Changes to a minibinder against transcription elongation factor GreA

The target is the bacterial transcription elongation factor GreA.

Target sequence: MGNKNTVYLTQEGLDELKAELDNLINVRRPENIQAIKEARSLGDLSENAEYDAARNEQAQIEARIKQLEKMLENVSIISETSKDKVGIGSTVVIKYVDDDDEEDEYKIVGSQEADPFESKISNESPIAKALLEHKVGDVVTVESPNGSYEIEIVEIK

Starting binder sequence: QPPYSLKVRVFAELVLFQYFRRRGVPMEEYENYFDKNGRVVVRAPEITPELLAKIRRIQERVDAAQ

Backbone model:
Amino acid sequence: MGNKNTVYLTQEGLDELKAELDNLINVRRPENIQAIKEARSLGDLSENAEYDAARNEQAQIEARIKQLEKMLENVSIISETSKDKVGIGSTVVIKYVDDDDEEDEYKIVGSQEADPFESKISNESPIAKALLEHKVGDVVTVESPNGSYEIEIVEIK
Amino acid sequence: QPPYSLKVRVFAELVLFQYFRRRGVPMEEYENYFDKNGRVVVRAPEITPELLAKIRRIQERVDAAQ
């Protein structure tokens, strides 16, 4: 049972990750290196909040670069999906069974493309895992950190 | 009665899920950021006031769009 760390992306998602990596390497990292250099020139580093913040940012930048480089080595482009069941790349309309017909619309994408502010959810998220392989009309239970809830699949676009 | 609708809670969970994945936080720690009512608990420096403000702003937009 080989566990491939394949990253599933739309073409737009791949382009976005490449742009993020480029920005980190060519903009954020050099700016951060300069910020660390400037903070050092202030002298006493033991109480230098500016230095501490720059070092924390450095760690975040370098970790994200490594993560992106690893992901980009194992990309699989998501093709358009069928409308008869939920899959990665599907846009689904759901209804919250316990919440008086409130609806949401989400696109299920790979974890690297996920952005809840754009209604894109990771295929690894609890709600997406509950939705995958189901059909319109199905009522599924989502197991979340602080409880379970039921949703109904209203439409697959 | 929970302080947030299920729709808003699910959105907050999705935001925190993505936030923690980008920071490499173990999934076992993910659940520590919710109380028993599904409310986001501000207790770690990684959950900034800016992140919470974004969650609140999206909640307002979702409510207005309905």

All structures and outcomes described here are computed predictions, and none has been measured experimentally.

Once K7I/R9M is made in the starting binder, the predicted interaction with the target is undermined. Binder K7, in helix 1, lies against target Y96 and E102, hydrogen-bonds to the E103 backbone and forms a salt bridge with D104, whereas binder R9 only grazes the target. The design cannot be placed reliably, plausibly because isoleucine offers this acidic patch neither a charge nor a side-chain hydrogen bond.

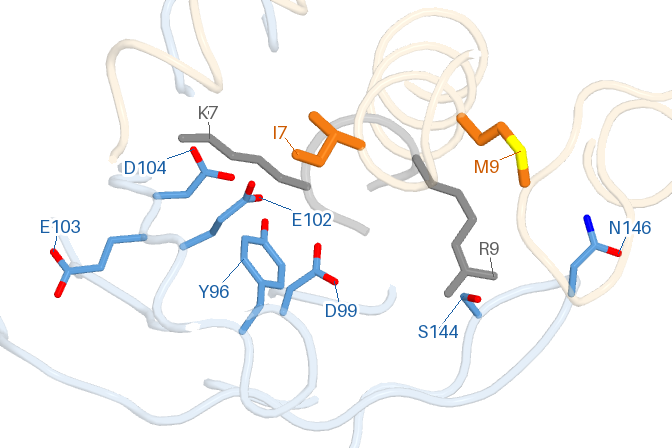
K7I/R9M overlaid on the earlier pose, with old side chains gray, new ones orange, and target residues, including Y96, D104 and N146, blue. Here and below, any dashes link polar atoms that lie close in one sampled model; some don't hold up in repeat predictions, and the text doesn't count them.

For mutant S5R/K7F/K36H, predicted target binding is diminished. Binder loop residues S5 and K36 have only marginal contacts, so the main interactions at stake are again those of K7. No dependable pose emerges, but phenylalanine cannot supply the salt bridge to target D104.

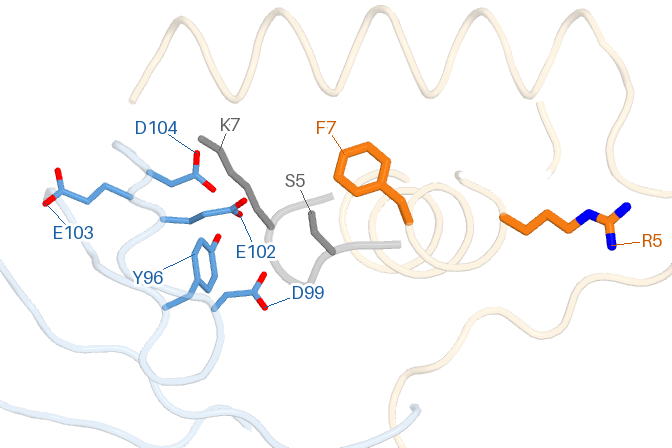
K7F and S5R overlaid on the earlier pose, beside target Y96, D99, E102, E103 and D104.

Against the target, the K7V/R22M form is predicted to perform worse than the running best. Methionine removes a positive charge from binder helix 1 that sits close to target R64, yet the binding mode becomes uncertain. Any relief of repulsion may be outweighed by the loss of binder K7.

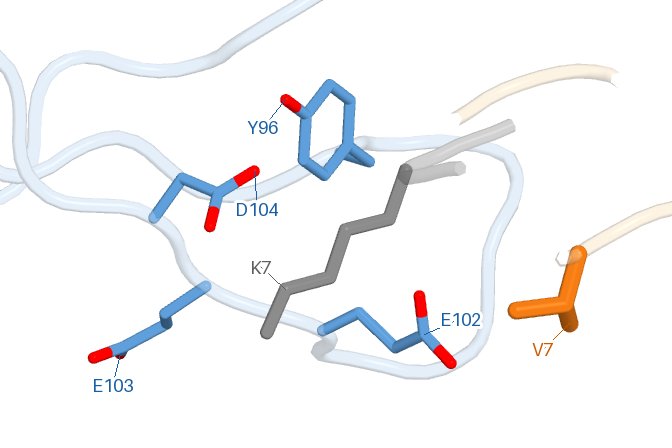
K7V overlaid on the earlier pose, beside target Y96, E102, E103 and D104.

The L6M/L14H variant is expected to bind less strongly. In binder helix 1, L6 rests on target Y96 and Y149, and L14 on target Y106, P116 and I121. Polar histidine may suit the latter hydrophobic patch poorly, although the design has no reliable pose and the two changes are not separated.

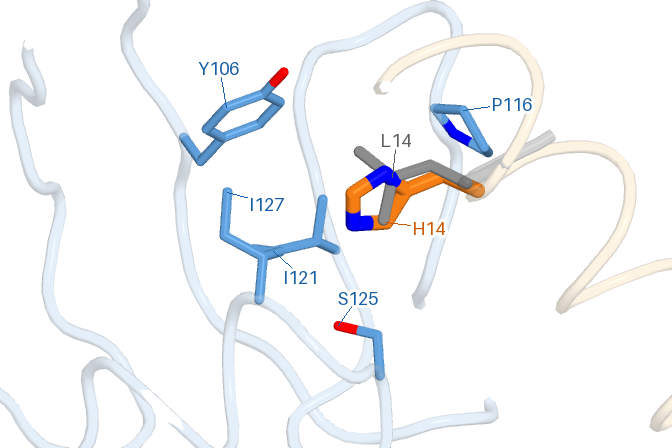
L14H with target Y106, P116, I121, S125 and I127.

Once R21S/V62I is made, the modelled interaction is about as strong as in the running best, which remains the starting binder. Serine gives up a salt bridge to target E124, and binder position 62, in helix 2, has no persistent contact either way. Elsewhere, binder R9 gains a hydrogen bond to the target N146 backbone, while binder F34 leaves target P145. The salt bridge appears dispensable.

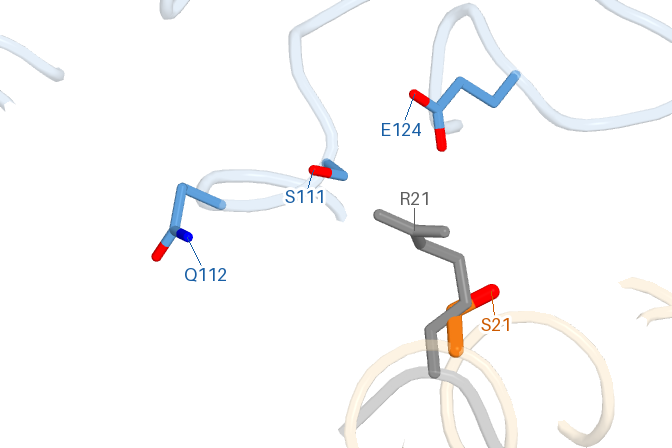
R21S with target S111, Q112 and E124.

Mutant R9F/R22I/I58M shows diminished binding in the prediction. Beforehand, binder R9 brushes target N146 and Y149, binder R22 lies near target R64, and binder I58 just reaches target F117. The design cannot be positioned with confidence, and these sparse contacts do not explain the decline.

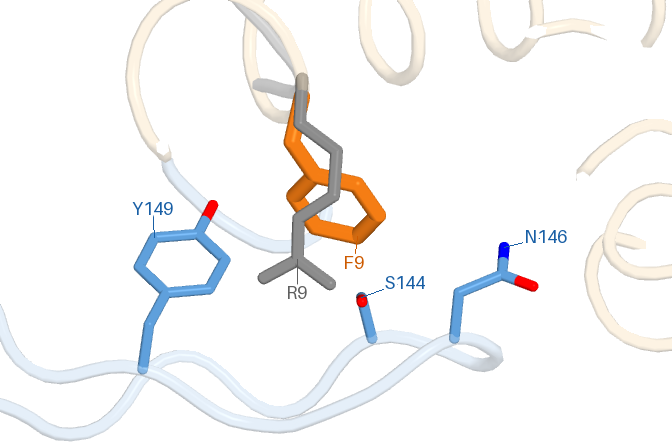
R9F with target S144, N146 and Y149.

The R9F/Q18R/D35P form is computed to perform worse than the running best. Binder Q18 hydrogen-bonds to the backbone of target S111 and A114, while binder D35, in strand 1, skims target N146. With no trustworthy pose, the cause is open: arginine may fit poorly, proline may distort the strand, and R9F is shared with the preceding design.

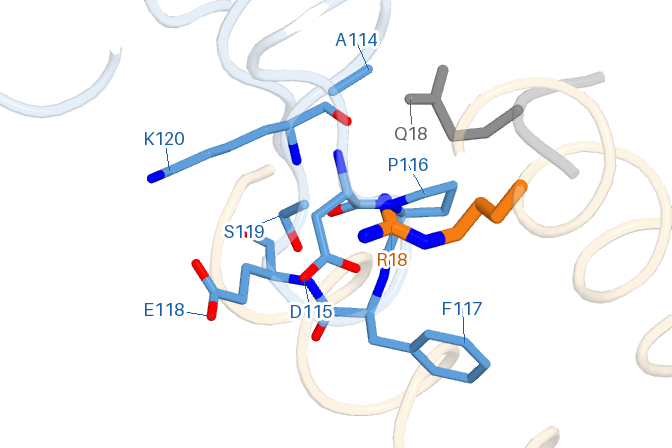
Q18R overlaid on the earlier pose, beside target residues A114 through K120.

The E13V/F17L variant is predicted to bind less strongly. In helix 1, binder E13 hydrogen-bonds to target S144, and binder F17 covers target E124, S125 and P126. The new pose is unresolved, but valine cannot make that bond and leucine offers less surface than a phenyl ring, so either change may contribute.

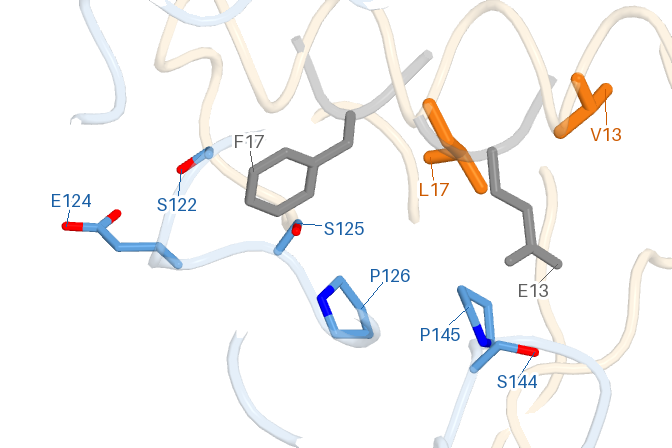
E13V/F17L overlaid on the earlier pose, with target residues including E124, S125, P126 and S144.

Once V15A/Q18D/L52E is made, the predicted interaction is greatly strengthened, and this design becomes the running best. Alanine retains only a light touch on target P116 and F117. Binder D18 stays against target P116 but lacks the glutamine's hydrogen bonds, and position 52, in binder helix 2, has no lasting contact before or after.

Elsewhere, binder L14 reaches target I127, binder M27 settles on target P126, and the binder N32 backbone bonds to target N146, while binder Y30, E31 and F34 leave target P145. Smaller side chains may let helix 1 seat differently, but no single change can be credited.

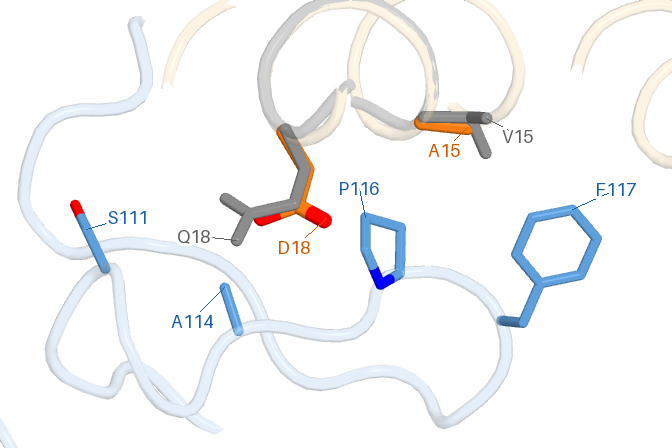
Q18D and V15A with target S111, A114, P116 and F117.

For mutant E28S/A53E, built on the new running best, predicted binding is diminished. Neither binder position, 28 in a loop or 53 in helix 2, holds a stable target contact in either form. Binder I58 and R61 lose their packing against target F117, although binder N32 adds a hydrogen bond to target N146. The effect seems indirect, perhaps through a shift of helix 2.

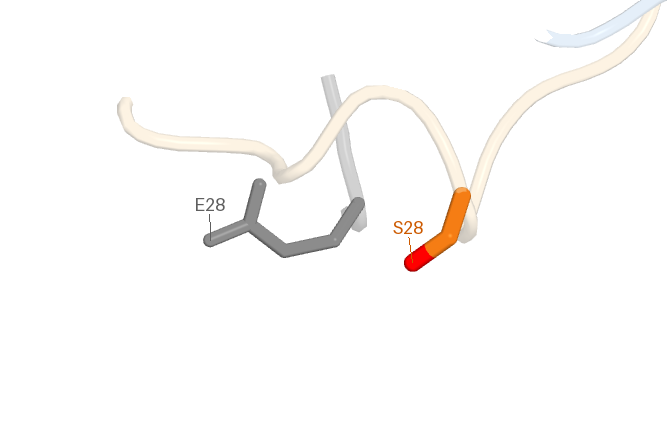
E28S, with no target residue near enough to be drawn.

Against the target, the L6Y/L14Y form is predicted to perform far worse than the running best. Binder L6 fits against target Y96, D99 and Y149, and binder L14 against target Y106, P116, I121 and I127. No convincing placement is found, suggesting that at least one site cannot accommodate a larger, hydroxyl-bearing ring.

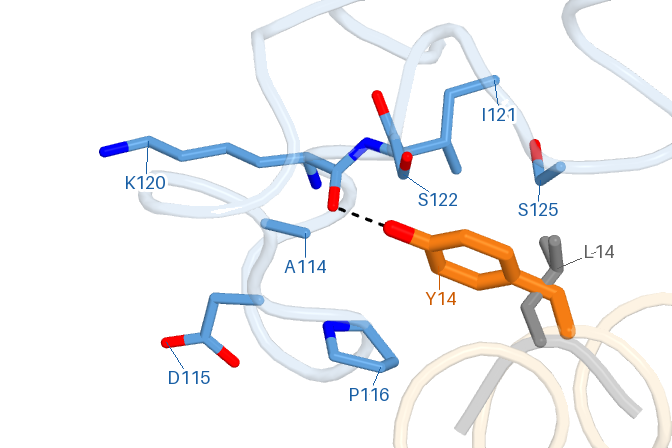
L14Y with target residues including P116, K120, I121 and S125.

The L14A/R21M/R57K variant is expected to bind much less strongly. Binder A14 touches target P116 but no longer reaches Y106, I121 or I127. Binder M21 loses the salt bridge to target E124, while K57, in binder helix 2, keeps the contact with target F117. Since that salt bridge appears dispensable in R21S/V62I, the unfilled hydrophobic patch is the likeliest cause.

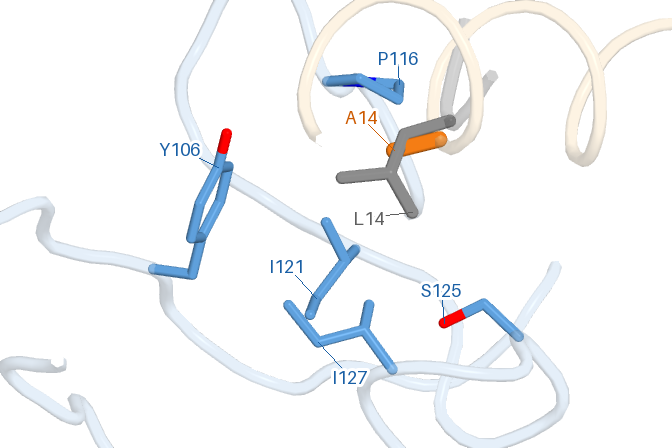
L14A with target Y106, P116, I121, S125 and I127.

Once A15V/R21S is made, the modelled interaction is strengthened, and both changes are carried forward into the running best. The restored valine again sits against target P116 and F117, while serine gives up contacts with target S111 and E124. Binder R9 now hydrogen-bonds to target S144 and the N146 backbone, although binder I58 and R61 no longer pack against target F117. Fuller hydrophobic contact at position 15 may help, but so may serine, because binder R9 gains the backbone bond in both designs that introduce R21S.

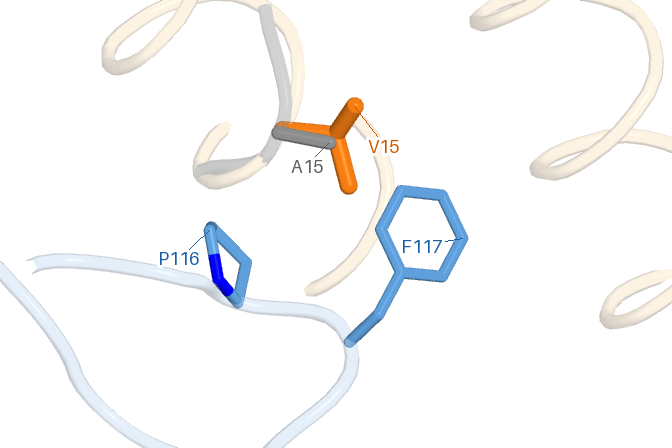
A15V with target P116 and F117.

Mutant K7M/N32Y/R61L has diminished predicted binding. Binder M7 still lies along target Y96, E102 and D104, but the salt bridge and the hydrogen bond to target E103 are gone. Binder Y32 adds contacts with target N146, whose bond to binder E13 is lost; binder L61 makes no regular contact, and binder L14 leaves target I127. Together with the other replacements of K7, this suggests that packing alone cannot substitute for the lysine's charged tip.

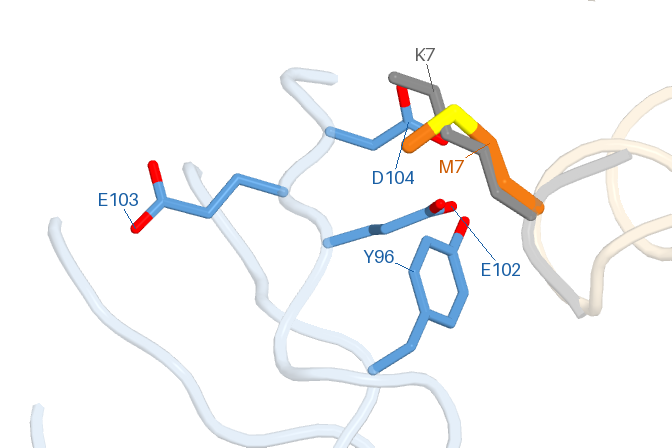
K7M with target Y96, E102, E103 and D104.

The L14W/F17E/R22L form is computed to perform far worse than the running best. Tryptophan spreads onto target S119 and K120 but loses I127. Glutamate keeps only target P126 from the phenylalanine's footprint, and leucine removes the hydrogen bonds that binder R22 makes in the running best to the backbone of target S111 and A114. Excess bulk, an acid near target E124 and the missing bonds could each contribute.

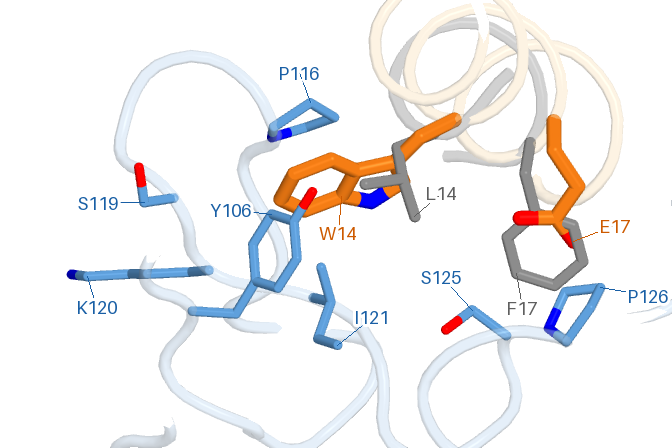
L14W and F17E with target residues including Y106, S119, K120, I121 and P126.

The E13Y/V15E variant is predicted to bind much less strongly. Tyrosine lies across target P126, S144, P145 and N146 without the glutamate's hydrogen bonds, and binder R9 also loses its hold on target S144 and N146. Binder E15 keeps the valine's packing partners and bonds to the target F117 backbone, but brings a negative charge close to target D115. Repulsion and the broken polar network probably outweigh the added contacts.

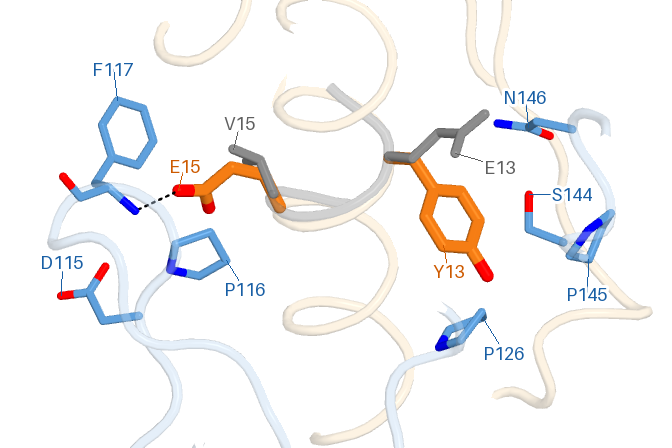
E13Y/V15E with target residues including D115, F117, S144 and N146.

Once E13V/V15L is made, the predicted interaction is severely undermined. In the running best, binder E13 bonds to target S144 and N146, and binder V15 fits against target P116 and F117. No reliable pose is obtained. Loss of the glutamate's bonds would agree with the other changes at position 13, though leucine may also be too large at position 15.

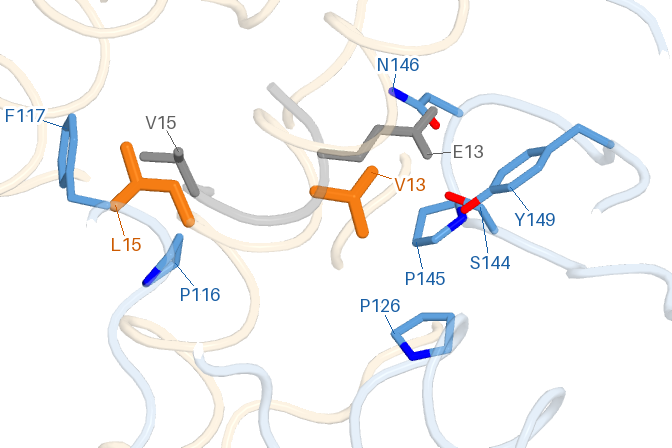
E13V/V15L with target residues including P116, F117, S144 and N146.

The best design overall is the one produced by A15V/R21S. With V15 restored, it differs from the start by Q18D/R21S/L52E. Its interface is modelled with confidence, and it is predicted to bind far better than the starting binder.

Final binder sequence: QPPYSLKVRVFAELVLFDYFSRRGVPMEEYENYFDKNGRVVVRAPEITPELEAKIRRIQERVDAAQ

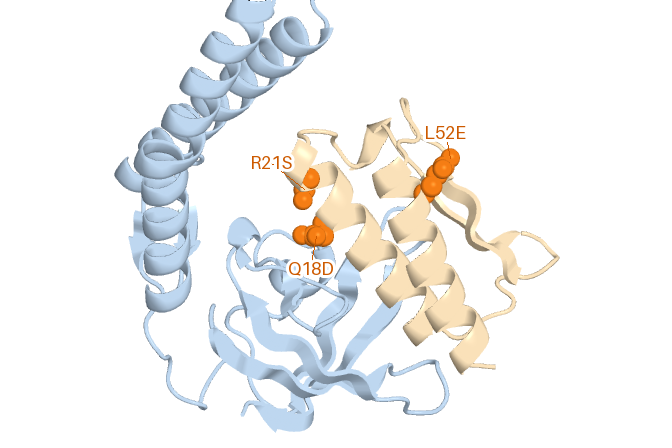
The whole final complex, with the target pale blue, the binder pale orange and the side chains that differ from the start as orange spheres.

The predictions favor an interface carried by binder helix 1, although each position's role is inferred from combined changes. At its center they favor a medium-sized aliphatic residue, L14, against target Y106, P116, I121 and I127. Around it, nonpolar binder side chains cover the target's rings: L6 and V10 on target Y96 and Y149, F11 and V15 on target P116 and F117, and F17 on target P126. The favored polar partners are a positive K7 for target D104, R9 and E13 for the target loop around S144 and N146, and R22 for the target backbone at S111 and A114. Short side chains are compatible with binder positions 18 and 21.

The predictions disfavor hydrophobic replacements for binder K7 or E13, and alanine or aromatic residues in place of L14. Designs also fare worse when they replace binder F17, make R9 or R22 hydrophobic, or put an acid at position 15 beside target D115.